The target is NH(3)-dependent NAD(+) synthetase (nadE) from Coprothermobacter proteolyticus.

Target sequence: MNTAMEETQRIEQFLRKALVSERKHGYLIGVSGGLDSAVVLKLLVQAVGKENVLGLILPDRDTEKKSTTLARSLLEQEKVPYKVISMTPLLRHLGVYKDMPLFLLPTRGLKESIVRRFYNDYTKKLNKPVFFAQWEEPPTQLPYFYEGIAYYRIKHRVRMATLYYYAEKNDYLLVGCTNLSERLIGFYVKYGDDVCDVAPIAHLYKTEVRQLSEYLSVPEDIRNRPPSPDLIPGITDEYSLGINYETLDQILAGLEEGKTAEDLKQLFPADIVELVINQVKFTQKLEGKPYMLKRA

Starting nanobody (VHH), numbered sequentially: DVQLVESGGGLVQPGGSLRLSCAASGRTFYEYAVGWFRQAPGKEREFIGAISYSGDSTYYAVSEKGRFTISRDNSKNTLYLQMNSLRPEDTAVYYCAAEPGWYDLEDSSEYDYWGQGTLVTVSS

All structures and binding outcomes are computational predictions, and none has been measured.

Per the model, Y30->S/Y103->I, in the binder's CDR1 and CDR3, probably does not alter affinity. Neither the starting design nor this variant, which lacks two of its tyrosines, docks reliably, so there are no contacts to compare. The starting design remains the baseline.

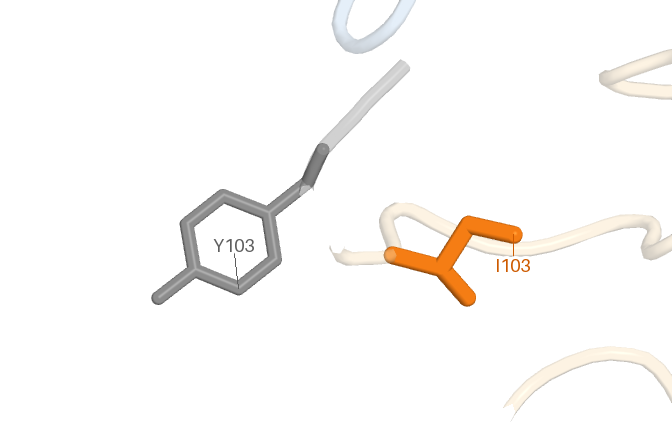
Binder Y103->I, with no target residue nearby (old side chains are gray, new ones orange and target residues, where drawn, blue). Throughout, dashed lines are the polar contacts of just the one model drawn; the description keeps to bonds found in a majority of the models.

In silico, the affinity of the CDR1 variant Y30->S/Y32->D is on par with the baseline. Exchanging two aromatic rings for a small polar group and an acid still yields no defined binding mode, and neither substitution is kept.

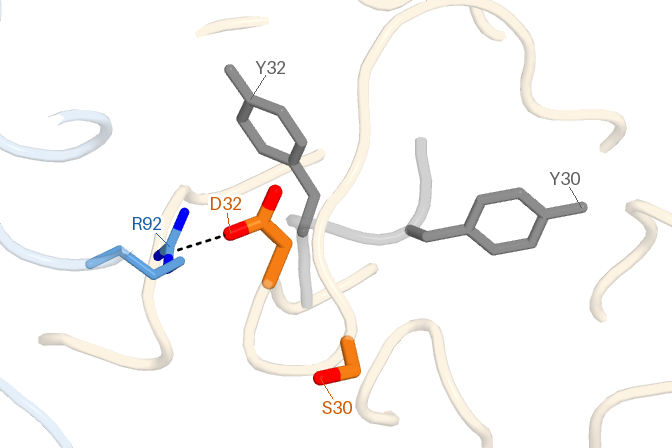
Binder Y30->S/Y32->D, with target R92.

Upon R27->Y/Y30->S, also in CDR1, the complex is predicted to form as poorly as before. Removing a positive charge and moving a tyrosine along the loop leaves the binder's placement unresolved, and the baseline stands.

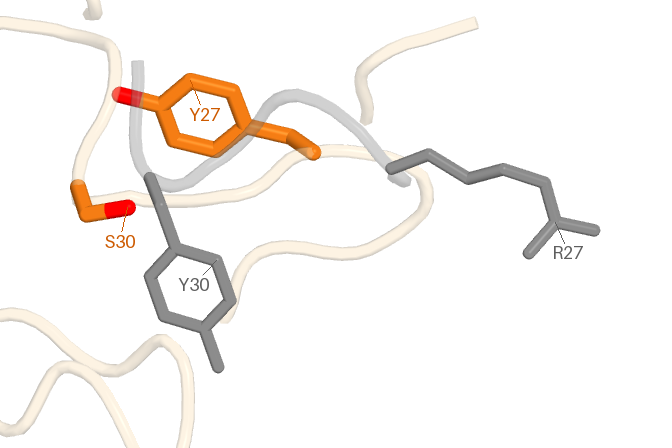
Binder R27->Y/Y30->S, with no target residue close enough to draw.

Against the baseline, Y53->H in CDR2 likely wins on binding by a wide margin. The binder now adopts a defined pose, in which H53 lies against R72 and E76 of a target helix and hydrogen-bonds to E76. The compact, polar imidazole may fit beside these charged side chains more easily than tyrosine does in this background. This variant becomes the baseline.

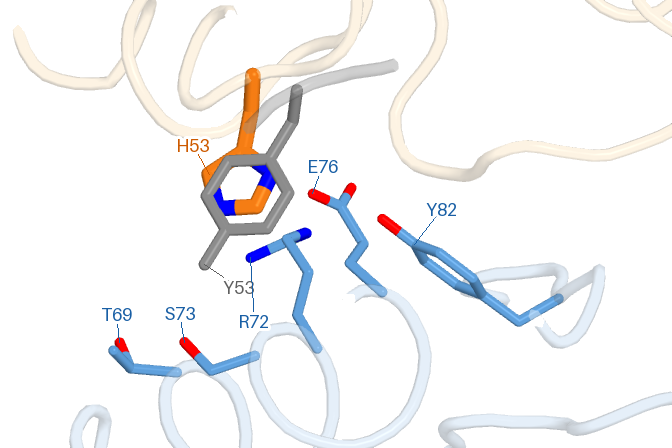
Binder Y53->H, with target T69, R72, S73, E76 and Y82.

With Y30->S/H53->W on the binder, predicted binding is sharply down from the baseline. The substitutions remove the side chains that hydrogen-bond to target K65 and E76, respectively, and no dependable pose remains. Tryptophan may be too bulky for the helix surface, although its effect is not isolated. Both are discarded.

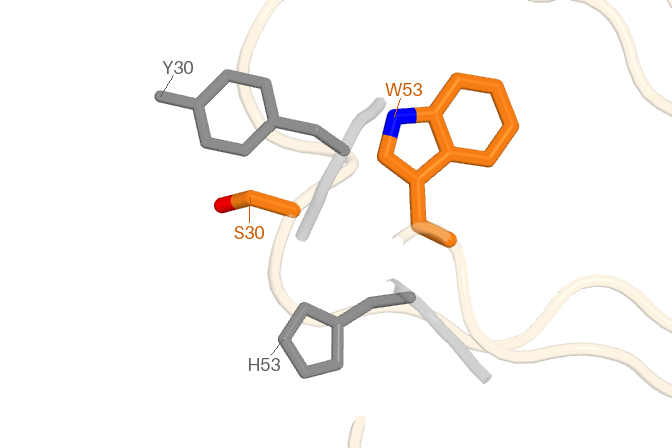
Binder Y30->S/H53->W, with no target residue in range.

Per the model, Y30->S/H53->Y/Y59->D greatly lowers affinity. The hydrogen-bond partners of target K65 and E76 are again replaced, and docking becomes uncertain. Binder Y59 in CDR2 has no persistent target contact to lose, so the return to tyrosine at 53 is a plausible cause. The baseline is unchanged.

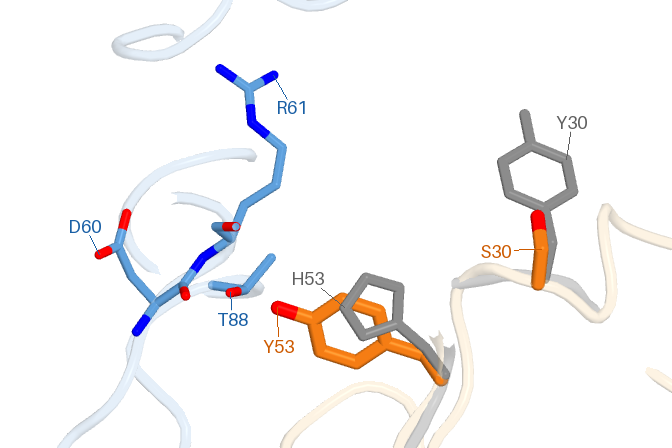
Binder Y30->S/H53->Y, with target D60, R61 and T88.

In silico, the affinity of Y30->S/H53->Y/W102->Y declines steeply relative to the baseline. In the baseline, CDR3 residue W102 rests against target Y82, and their backbones share a hydrogen bond. Tyrosine could in principle preserve both interactions, but the variant has no reliable pose and is dropped. The other two substitutions could account for the loss, leaving the effect at 102 unknown.

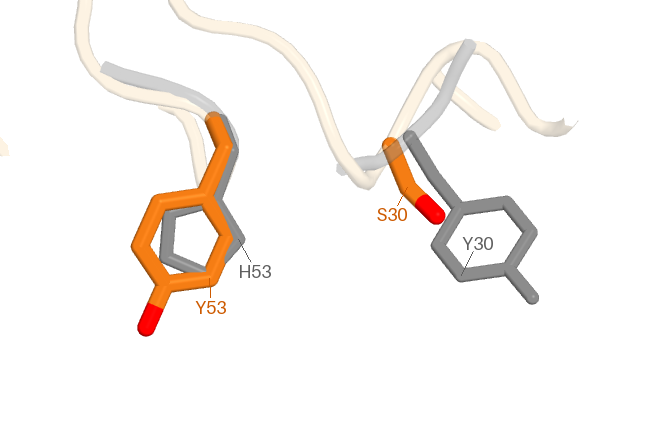
Binder Y30->S/H53->Y, with no target residue nearby.

Upon Y30->S/H53->Y/P100->E, the complex is expected to form far less readily. Baseline P100 in CDR3 contacts target V84 and hydrogen-bonds through its backbone to R72, whereas the variant finds no settled orientation. Glutamate may suit the nonpolar valine poorly, but the accompanying substitutions again obscure the cause. None is retained.

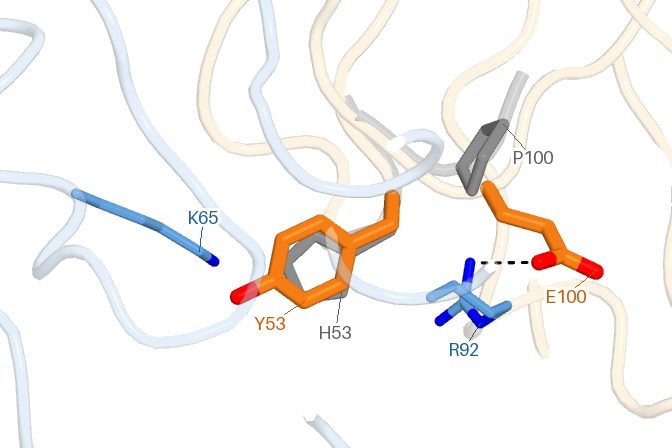
Binder H53->Y/P100->E, with target K65 and R92.

Against the baseline, Y30->S/H53->F likely wins on binding. Binder S30 gives up the hydrogen bond to target K65 and makes no lasting contact. F53 cannot hydrogen-bond to E76 as histidine does, but its ring covers target S73 as well as R72 and E76, and binder S52 gains a hydrogen bond to E76. Broader packing, with a neighbor satisfying the carboxylate, may explain the gain. Both substitutions are carried forward.

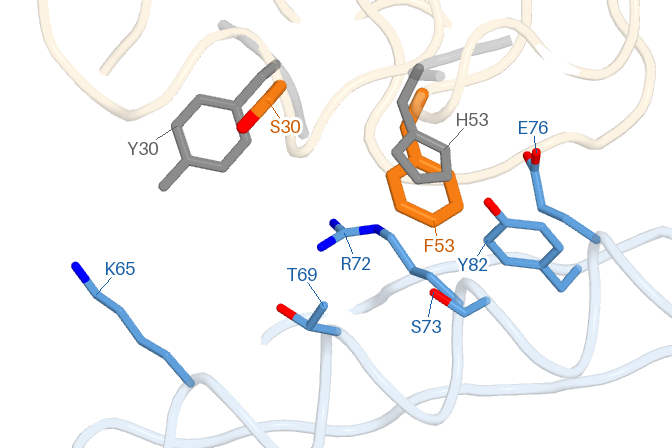
Binder Y30->S/H53->F, with target K65, T69, R72, S73, E76 and Y82.

With F53->Y/S108->A on the binder, predicted binding is probably down, although this outcome is less certain. The defined pose, with F53 on the target helix, is lost. Because S108 in CDR3 has no stable target contact, the added hydroxyl at 53 is the more obvious suspect in this background. The baseline is retained.

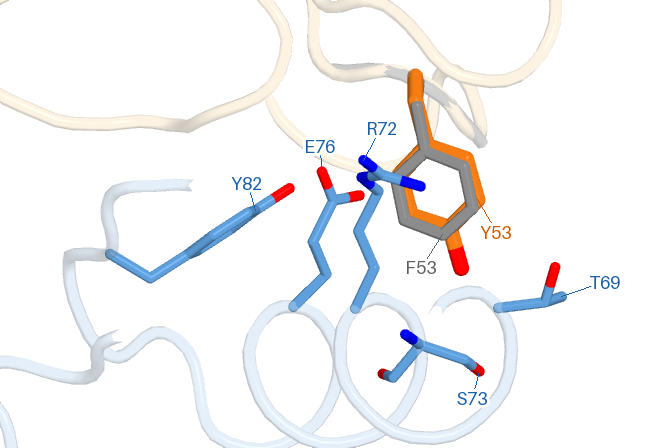
Binder F53->Y, with target T69, R72, S73, E76 and Y82.

Per the model, F53->H lowers affinity for the target. Histidine recovers its hydrogen bond to target E76 and still lies against R72 and E76, but it no longer packs against S73. This single substitution suggests that the larger nonpolar ring is worth more here than the direct hydrogen bond. F53 stays.

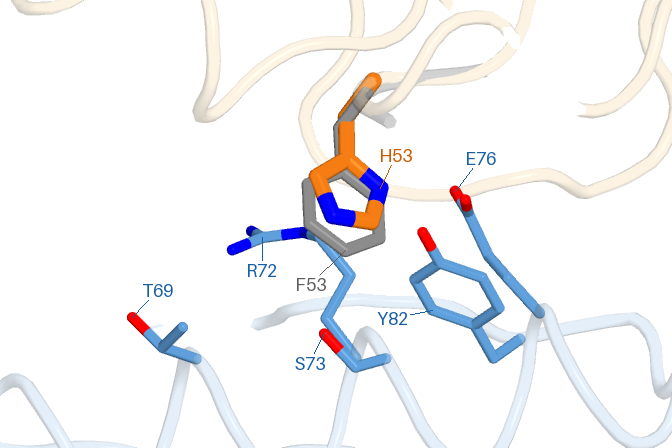
Binder F53->H, with target T69, R72, S73, E76 and Y82.

In silico, the affinity of D56->E/P100->E falls far below the baseline. The variant cannot be placed reliably and is discarded. Binder D56 in CDR2 has no consistent contact in the baseline, whereas P100 engages target R72 and V84. Losing proline's nonpolar ring and backbone restraint is a reasonable explanation, though the longer acid at 56 may contribute.

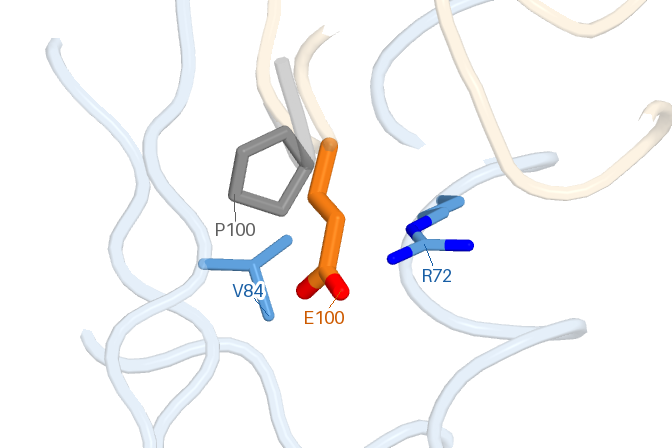
Binder P100->E, with target R72 and V84.

Upon F53->Y/D56->G/E99->Q, the complex is predicted to form more readily. Binder Y53 packs against target R72 and E76 without the S73 contact, G56 only grazes E76, and position 99 in CDR3 has no sustained contact before or after. These contacts do not explain the gain. Removing two negative charges may ease the approach to E76, or glycine may let CDR2 accommodate tyrosine. All three substitutions enter the baseline.

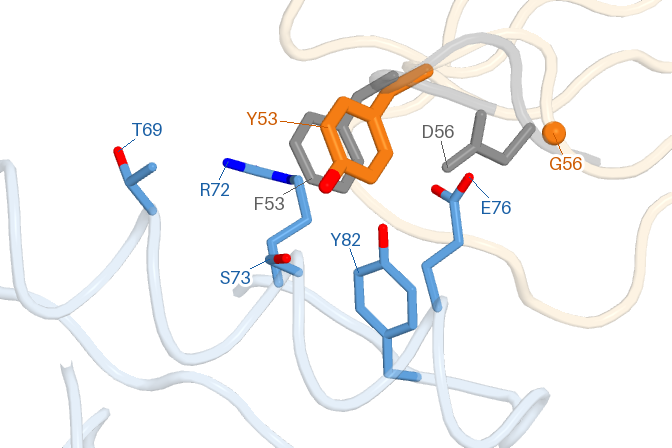
Binder F53->Y/D56->G, with target T69, R72, S73, E76 and Y82.

Against this baseline, G56->D/Y59->N/Q99->E likely loses heavily on binding. Apart from the glancing contact of G56 with target E76, none of the replaced residues steadily touches the target, yet the pose becomes indeterminate. This is consistent with a cost of restoring the acids alongside Y53, although N59 may also matter. The variant is set aside.

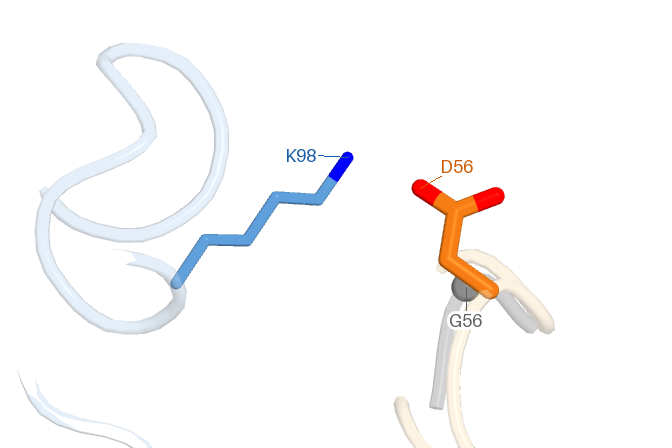
Binder G56->D, with target K98.

With A33->S/G56->D/Q99->E on the binder, computed binding is far down from the baseline. A pose persists, in which D56 brushes target E76 as glycine does, and neither position 33 in CDR1 nor position 99 holds a contact. The contacts thus offer no explanation, but a second loss with D56 and E99 points to charge or loop conformation. The baseline is kept.

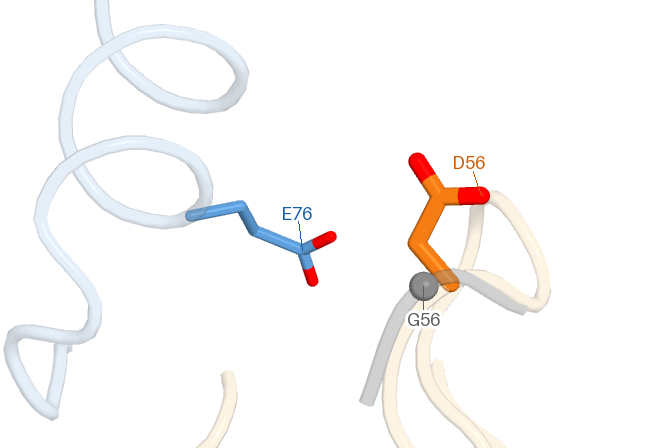
Binder G56->D, with target E76.

The best design overall is the starting nanobody with Y30->S/D56->G/E99->Q, position 53 having returned to tyrosine. It is predicted to bind far better than the start, with moderate confidence in the modelled interface.

Final sequence: DVQLVESGGGLVQPGGSLRLSCAASGRTFSEYAVGWFRQAPGKEREFIGAISYSGGSTYYAVSEKGRFTISRDNSKNTLYLQMNSLRPEDTAVYYCAAQPGWYDLEDSSEYDYWGQGTLVTVSS

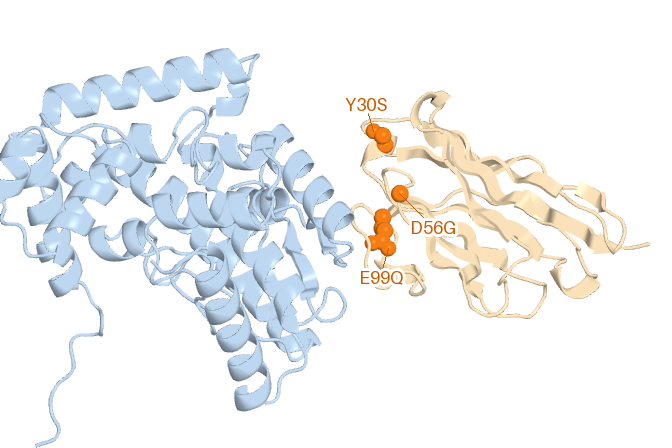
The final complex, with the target in pale blue, the binder in pale orange and the side chains that differ from the start as orange spheres.

The predictions favor a binder that engages the target helix bearing R72 and E76 together with the Y82–V84 strand. In CDR2, this means a ring at 53 against R72 and E76, flanked by small hydrogen-bond donors, S52 and S54, for E76. With D56 and E99 present, phenylalanine is preferred to histidine and histidine to tyrosine, while the one tryptophan variant fares poorly. Tyrosine does well only alongside G56 and Q99, whose separate contributions are unresolved.

In CDR3, the modelled interface uses nonpolar P100 against target V84, aromatic W102 against Y82, and Y103 against L54 and K83 with a hydrogen bond to N170. Backbone hydrogen bonds link binder E31 and P100 to target R72, and W102 to Y82. Binder E31 and E110 form salt bridges with target K65 and K83, respectively, though no variant tests them, and tyrosine at binder position 30 is dispensable. The predictions thus favor keeping acids where they meet target lysines, while avoiding the D56/E99 pair alongside Y53 and, on the evidence of combined substitutions only, glutamate at 100.